The target is a four helix bundle protein from Rhodospirillales, with this sequence: MPRERINPKPLYETPTLQFADAEEAWFWFCRCQQLRDAGARLDNGPGDTARPCEPDDIYRTVKGLAKMRRIGGEHLRVLSRFGLRDAPPDRRCREESRAARLWDESIDRLTTALRRKAIVA

Its site is a helical surface, approached here by a nanobody (VHH) that starts as: EVQLVESGGGLVQAGGSLRLSCAASGFNFSTYAMGWYRQAPGKQRVVVASIDRDGSTDYPDSVKGRFTISRDNAKNTVYLQMNSLKPEDTAVYYCAKYFFFGTEPDHWGQGTQVTVSS

Predicted complex (target, then binder):
Amino acid sequence: MPRERINPKPLYETPTLQFADAEEAWFWFCRCQQLRDAGARLDNGPGDTARPCEPDDIYRTVKGLAKMRRIGGEHLRVLSRFGLRDAPPDRRCREESRAARLWDESIDRLTTALRRKAIVA
Amino acid sequence: EVQLVESGGGLVQAGGSLRLSCAASGFNFSTYAMGWYRQAPGKQRVVVASIDRDGSTDYPDSVKGRFTISRDNAKNTVYLQMNSLKPEDTAVYYCAKYFFFGTEPDHWGQGTQVTVSS
Repeated sequence: MPRERINPKPLYETPTLQFADAEEAWFWFCRCQQLRDAGARLDNGPGDTARPCEPDDIYRTVKGLAKMRRIGGEHLRVLSRFGLRDAPPDRRCREESRAARLWDESIDRLTTALRRKAIVA
Repeated sequence: EVQLVESGGGLVQAGGSLRLSCAASGFNFSTYAMGWYRQAPGKQRVVVASIDRDGSTDYPDSVKGRFTISRDNAKNTVYLQMNSLKPEDTAVYYCAKYFFFGTEPDHWGQGTQVTVSS
């Protein structure tokens, strides 16, 4: 009796679409984490677009930048606060001016790292 | 509705041990850093242990070697083993859930009193 073939190729042979920049990727990760907190299963993250990574790939990239001291604790605070807000800091707002600089620095460094991983175009 | 419920506090003699537990709910526990803080009367709340999602831990010098944080992701529970307790360890102990990267807490439990007598 020959063995049955039990595992076809993975269903995800369809093309994926890279994020336009790290800001898009970061907001996507935050939305995925909010869904995960609510108990949702994360196969491809929110929305209909297949991405070339899992949410944790973005998390680990940010963690790696912090370990290499390319970003600091203030950058991580700003990424978290405004990522959960689902909007960048408003540089026209006096109270958010410093956060906007930290956000831009974080996004720039994250874009470079995610581009090397082919996650960002 | 993040909920953090501490237990295991009490009165203990100097040199003794206690194990604190924190039952967590309302978030994906295994993907967040957790911590233990304490607050003595008239003082600010300060960190005494943290543990990130991969199990890496950190302690201030004042408790290093005496306190051990651990987590059980299957039970959504974080623990603090406190050994060689000193009267200076007397405080309310708080469980904390951190933001994504463990830089600062975003939720706290109600606290559990630990009293160390001489």

With each chain numbered sequentially, rather than by an antibody scheme, the target site comprises nonpolar and aromatic W26, F29, Y59, V62, L76 and L79, polar Q33 and S80, and charged R36, D37, D56, K63 and R77. Every structure and outcome below reflects a computed picture of the interface, and none comes from a laboratory measurement.

At the start, the binder's CDR1 loop lies along target Q33, R36 and D37, while CDR2 faces target D56, Y59 and K63. CDR3 sets three consecutive phenylalanines against the largely hydrophobic surface around target W26. Each trial edits the baseline, meaning the best binder so far, and is compared with it.

Trial 1 is Y32L/F99Y/E104K. Binder Y32 rests against target Q33 and D37 and hydrogen bonds to the latter, F99 contacts target S80 and L84, and E104 forms a salt bridge with target R77. The combination is predicted to diminish binding sharply. L32 only grazes its former partners, Y99 lies against target Q34, D37 and L84, and K104 finds no lasting contact. Binder N28 also loses its backbone hydrogen bond to target D37. Lost polar bonds and a charge reversal near an arginine could both contribute, but their effects cannot be separated.

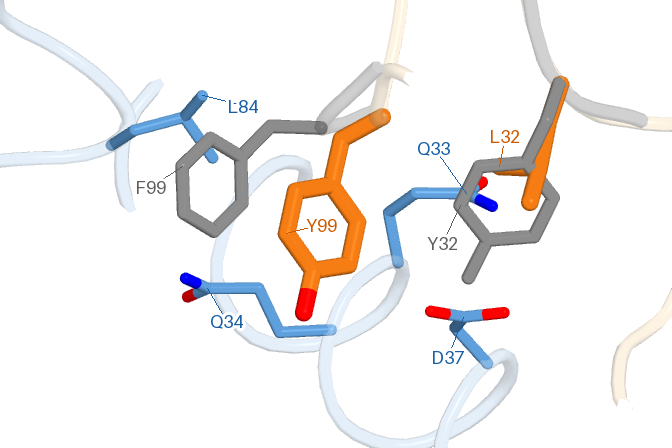
F99Y and Y32L near target Q33, Q34, D37 and L84, with old side chains gray, new ones orange and target residues blue. The close-ups each come from a single predicted structure, whose polar contacts are dashed; the text goes by what most predictions agree on, which may be fewer bonds.

Trial 2 makes F100I in CDR3, where the phenylalanine touches target W26, F29, C30, Q33, S80 and L84. This edit is predicted to boost binding and enters the baseline. I100 sits against target F29, Q33 and Y59. Binder F99 now reaches target C30 and Q34, and binder Y32 hydrogen bonds to the target backbone at Q33. A smaller side chain that is still hydrophobic may let its neighbors settle more closely.

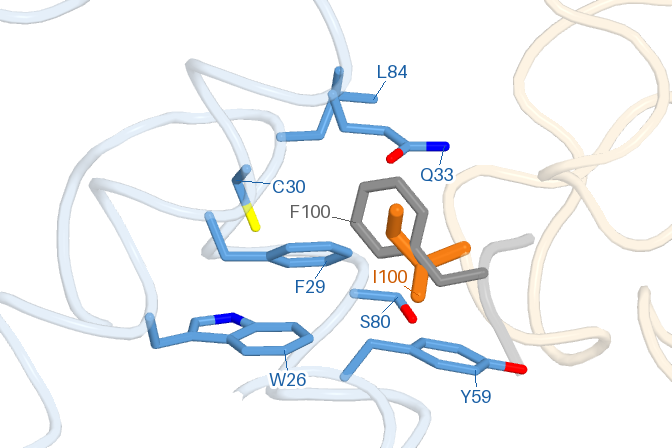
F100I among target W26, F29, Q33 and Y59.

Trial 3 combines N28T/F99D/T103V. Binder N28 leans on target R36 and bonds through its backbone to target D37. F99 contacts target C30, Q34, S80 and L84, and T103 meets target L76 and R77. Predicted binding hardly moves, so the baseline stands. T28 adds hydrogen bonds to the same partners, V103 keeps the threonine's contacts, and D99 only brushes target S80. Gains in CDR1 might offset losses in CDR3, or each edit may matter little.

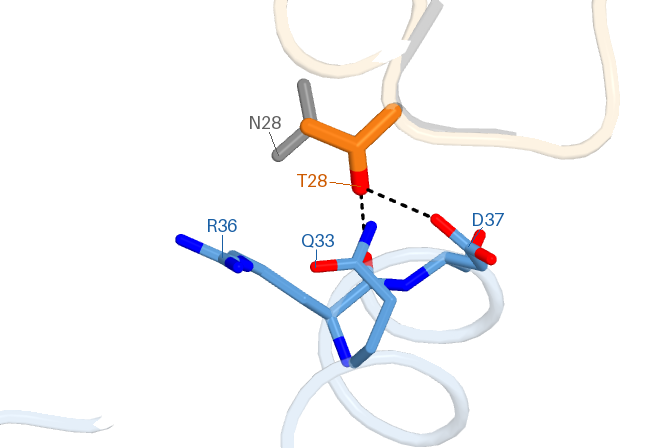
N28T beside target Q33, R36 and D37.

Trial 4, I100N, replaces the isoleucine lying against target F29, Q33 and Y59. The change is predicted to diminish binding. N100 contacts target W26 instead, and binder F99 no longer packs against target S80. Asparagine is close to isoleucine in size, so the likely cost is placing a polar amide among aromatic rings.

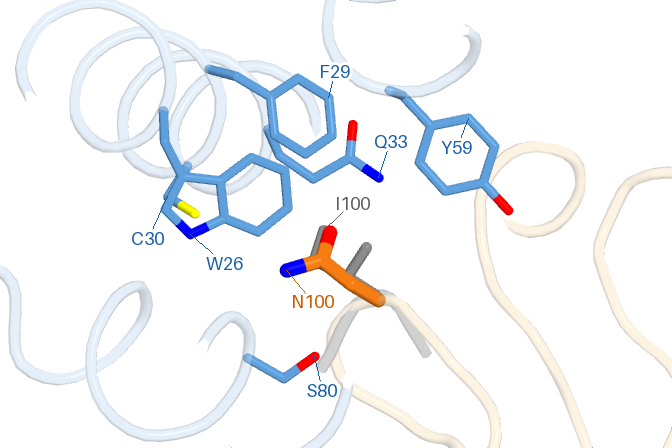
I100N with target W26, F29, Q33 and Y59.

In trial 5, Y32D removes a CDR1 ring that both touches and hydrogen bonds to target Q33 and D37. Binding is predicted to stay about level, and the edit is not kept. D32 hydrogen bonds to target Q33 but brings its negative charge near target D37, which gains a salt bridge with binder K97. Binder D54 also bonds to target Y59. These additions may compensate for the repulsion and the missing ring.

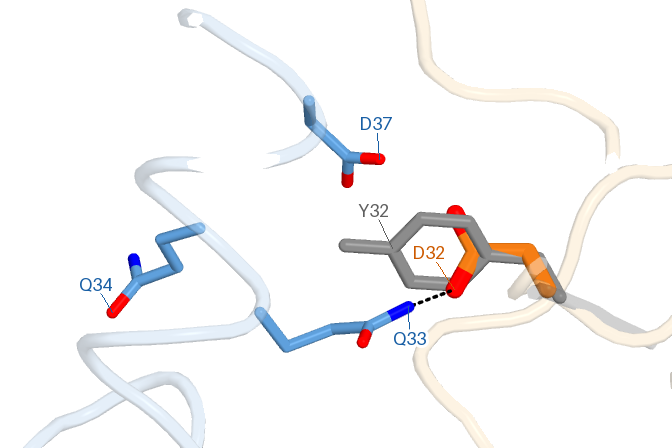
Y32D next to target Q33, Q34 and D37.

Trial 6 tests N28R, at a position that contacts target R36 and makes a backbone hydrogen bond to target D37. The prediction is essentially unchanged, as is the baseline. R28 preserves both interactions. A bond made by the main chain needs no particular side chain, which probably explains the tolerance.

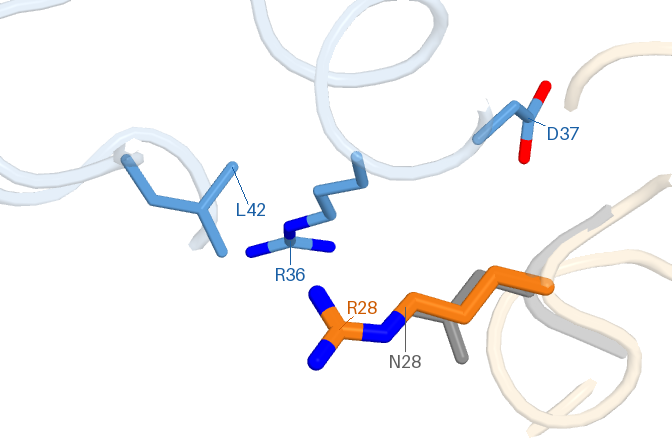
N28R near target R36, D37 and L42.

Trial 7 is F99I/I100L/D106R. Binder F99 touches target C30, Q34, S80 and L84, I100 meets target F29, Q33 and Y59, and D106 just reaches target L84. Together the edits leave predicted binding much as it was, and none is retained. I99 contacts target Q33 and L84, L100 lies against target W26, F29, Y59 and S80, and R106 remains peripheral. CDR2 gains polar bonds while CDR1 gives up some contacts, suggesting a roughly even exchange.

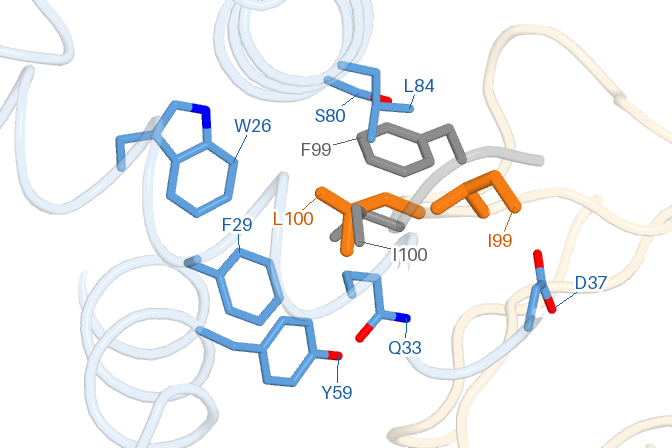
I100L and F99I among target W26, F29, Q33, Y59, S80 and L84.

Trial 8 makes F101L, changing a CDR3 ring that contacts target W26, Y59, V62, K63 and L76. Leucine here is predicted to boost binding, and the baseline becomes F100I/F101L. L101 itself only skims target K63 and L76, so its own contacts do not explain the gain. Elsewhere, binder T31 meets target R36, binder D52 hydrogen bonds to target Y59, and binder F99 reaches target W26. A moderate reduction in bulk may help the loops seat together.

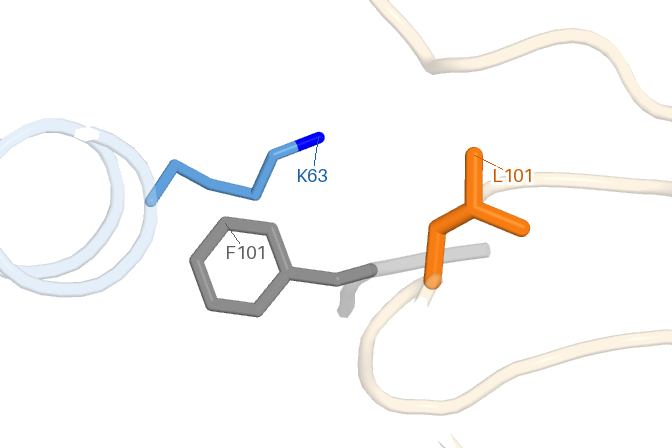
F101L beside target K63, with the old binder overlaid on the new pose.

Trial 9 introduces Y32R where the tyrosine hydrogen bonds to target Q33 and D37 and rests on the latter. The edit is predicted to diminish binding, even though R32 forms a salt bridge with target D37. The bond to target Q33 disappears. Since aspartate keeps a bond to that glutamine and is tolerated in trial 5, this link may matter more than matching the nearby charge.

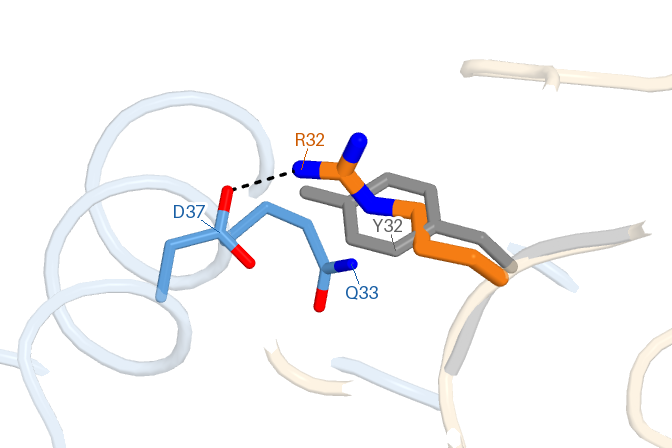
Y32R facing target Q33 and D37.

Trial 10 is R53G in CDR2. The arginine forms a salt bridge with target D56 and lies along target Y59, though it is also near the like charge of target R36. Glycine is predicted to diminish binding. G53 holds no persistent contact, suggesting that the ion pair and packing outweigh any repulsion. Glycine may also loosen the loop.

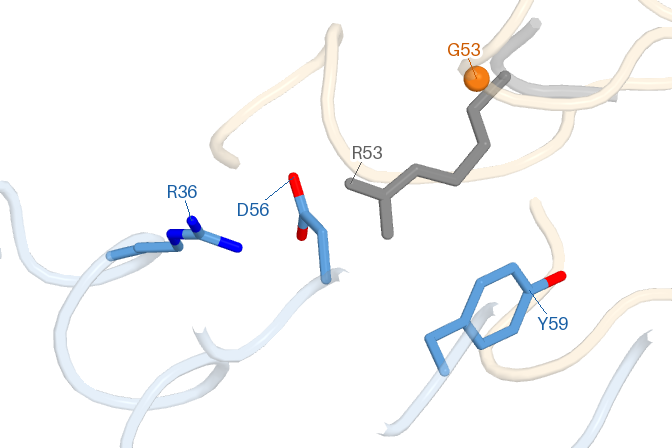
R53G with target R36, D56 and Y59.

In trial 11, N28A shortens the residue that touches target R36 and bonds through its backbone to target D37. No appreciable change in binding is predicted, and the baseline keeps asparagine. A28 maintains both interactions, supporting the inference that the amide side chain contributes little.

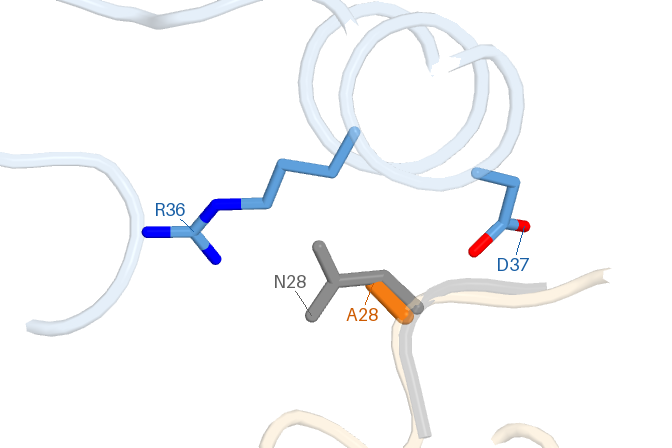
N28A alongside target R36 and D37.

Trial 12 joins F27D/Y32E/R53G. Binder F27 grazes target D37, Y32 hydrogen bonds to target Q33 and D37, and R53 engages target D56 and Y59. This set is predicted to diminish binding greatly. The pose shifts, bringing the binder's N terminus against target D37 and A38. D27 scarcely reaches target R36, E32 keeps a bond to target Q33, and G53 has no stable partner, while binder N28 and T31 lose their hydrogen bonds. R53G is unfavorable alone, and added acids near target D37 plausibly deepen the loss.

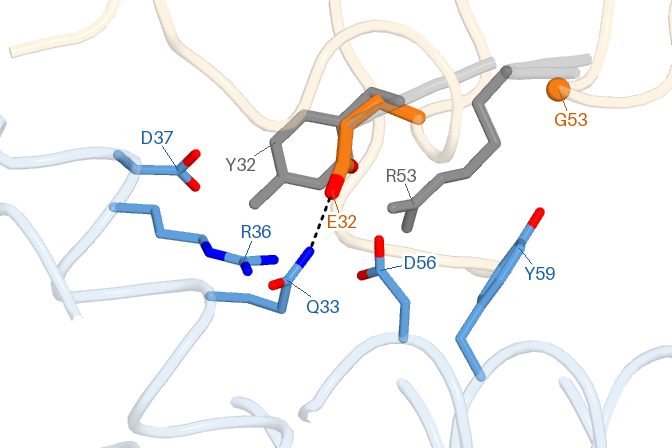
Y32E and R53G near target Q33, R36, D37, D56 and Y59.

Trial 13, L101G, removes a side chain in only light contact with target K63 and L76. It is predicted to diminish binding by a wide margin. G101 makes glancing contacts with target Y59, K63, L76 and S80, while binder F99 comes away from target W26, C30 and S80. Leucine may support the shape of CDR3 more than its sparse contacts suggest, whereas glycine leaves empty space and a freer backbone.

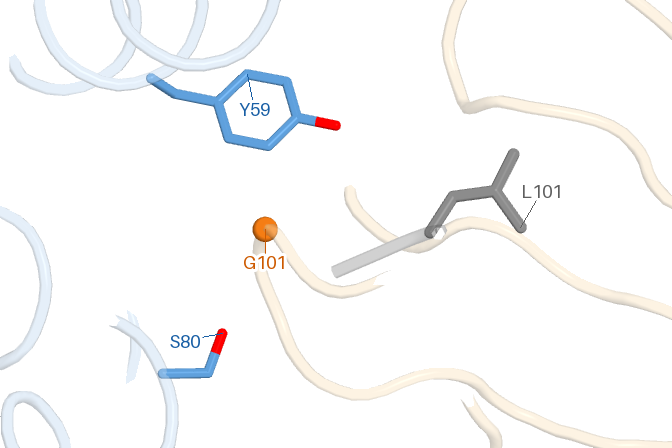
L101G near target Y59 and S80, with the old binder overlaid on the new pose.

Trial 14 makes R53K at the position paired with target D56 and resting on target Y59. Predicted binding holds steady, and arginine stays in the baseline. K53 reproduces the salt bridge and the packing, still close to target R36. Taken with the glycine result, this suggests that either long, positively charged side chain can serve.

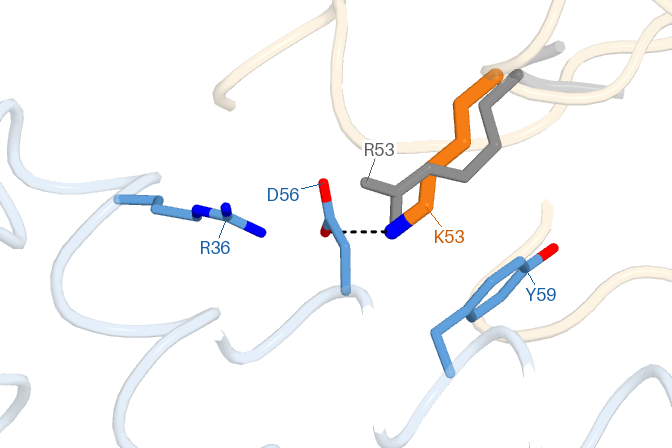
R53K among target R36, D56 and Y59.

Trial 15 tests I100L alone, on a baseline where the isoleucine contacts target W26. The swap is predicted to be about neutral and is not carried forward. L100 touches target W26, Y59 and L76, and binder D54 gains a salt bridge with target K63. The extra contacts bring no evident advantage, perhaps because both isomers supply adequate hydrophobic bulk.

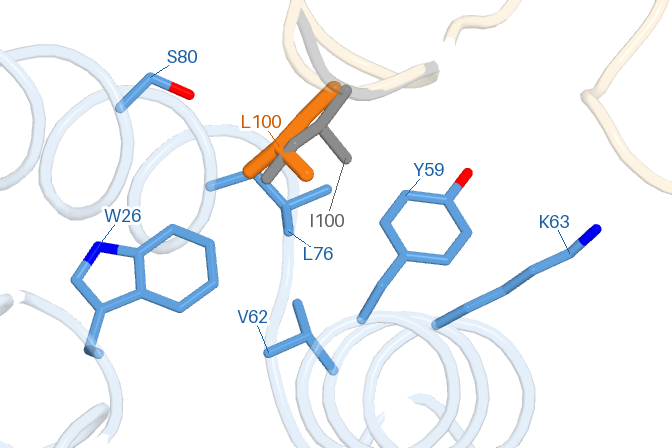
I100L with target W26, Y59, K63 and L76.

Trial 16 is G26Y/T31M/L101Y. Binder G26 lightly touches target D37, T31 hydrogen bonds to target Q33 and contacts target R36, and L101 skims target K63 and L76. The trio is predicted to diminish binding. Y26 has no consistent partner, M31 keeps its contact with target R36 but loses the hydrogen bond, and Y101 only brushes target Y59 and L76. Losing the threonine hydroxyl or restoring a ring at binder position 101 could be responsible, but neither is isolated.

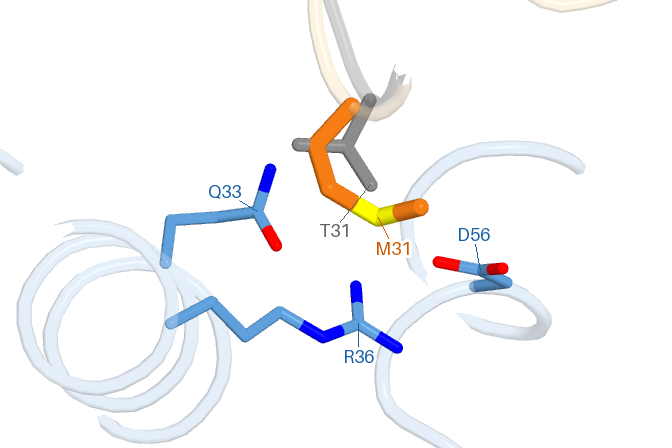
T31M beside target Q33, R36 and D56.

Trial 17 combines N28A/F99D/G102Y. Binder N28 engages target R36 and D37, F99 lies against target W26, C30, S80 and L84, and G102 grazes target G73 and L76. These edits are predicted to boost binding, and all join the baseline. A28 retains the old interactions, while D99 and Y102 only just reach target S80 and K63, respectively. Binder I100 trades target W26 for F29 and Q33, binder L101 takes up target W26, and binder D52 loses its bonds to target Y59 and K63. Since N28A alone is neutral, a rearranged CDR3 is a plausible cause, though no single edit can be credited.

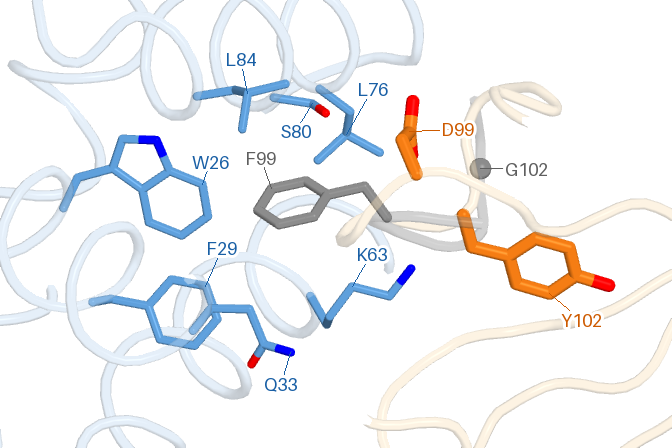
F99D and G102Y with target W26, F29, Q33, K63 and S80.

The best design overall is N28A/F99D/F100I/F101L/G102Y. It has a confidently modelled interface, and its edits together are predicted to boost binding greatly over the start. Its sequence is: EVQLVESGGGLVQAGGSLRLSCAASGFAFSTYAMGWYRQAPGKQRVVVASIDRDGSTDYPDSVKGRFTISRDNAKNTVYLQMNSLKPEDTAVYYCAKYDILYTEPDHWGQGTQVTVSS

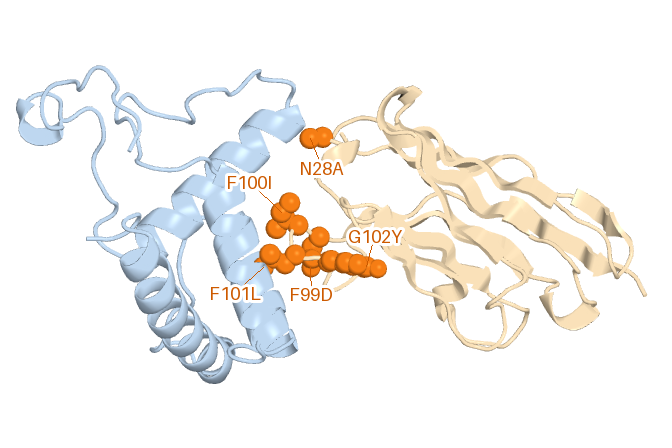
The final complex, with the target pale blue, the binder pale orange and side chains that differ from the start as orange spheres.

Against this target, the predictions favor medium-sized aliphatic side chains at binder positions 100 and 101. In the final model, I100 meets target F29 and Q33, while L101 contacts target W26, Y59, V62, L76 and S80 and bonds through its backbone to target K63. Binder T103 extends this patch to target L76 and R77. Around it, the predictions favor arginine or lysine at binder position 53 for target D56 and Y59, and CDR1 side chains that hydrogen bond to target Q33, as T31 and Y32 do. Binder position 28 accepts varied side chains while its backbone holds target D37, and position 99 need not be aromatic in the combinations tried.

The predictions disfavor phenylalanine at binder position 100 or 101, asparagine at 100, glycine at 53 or 101, and arginine at 32. A bigger ring or an added salt bridge does not by itself improve predicted binding here, and the fit of the loops as a whole appears to matter more.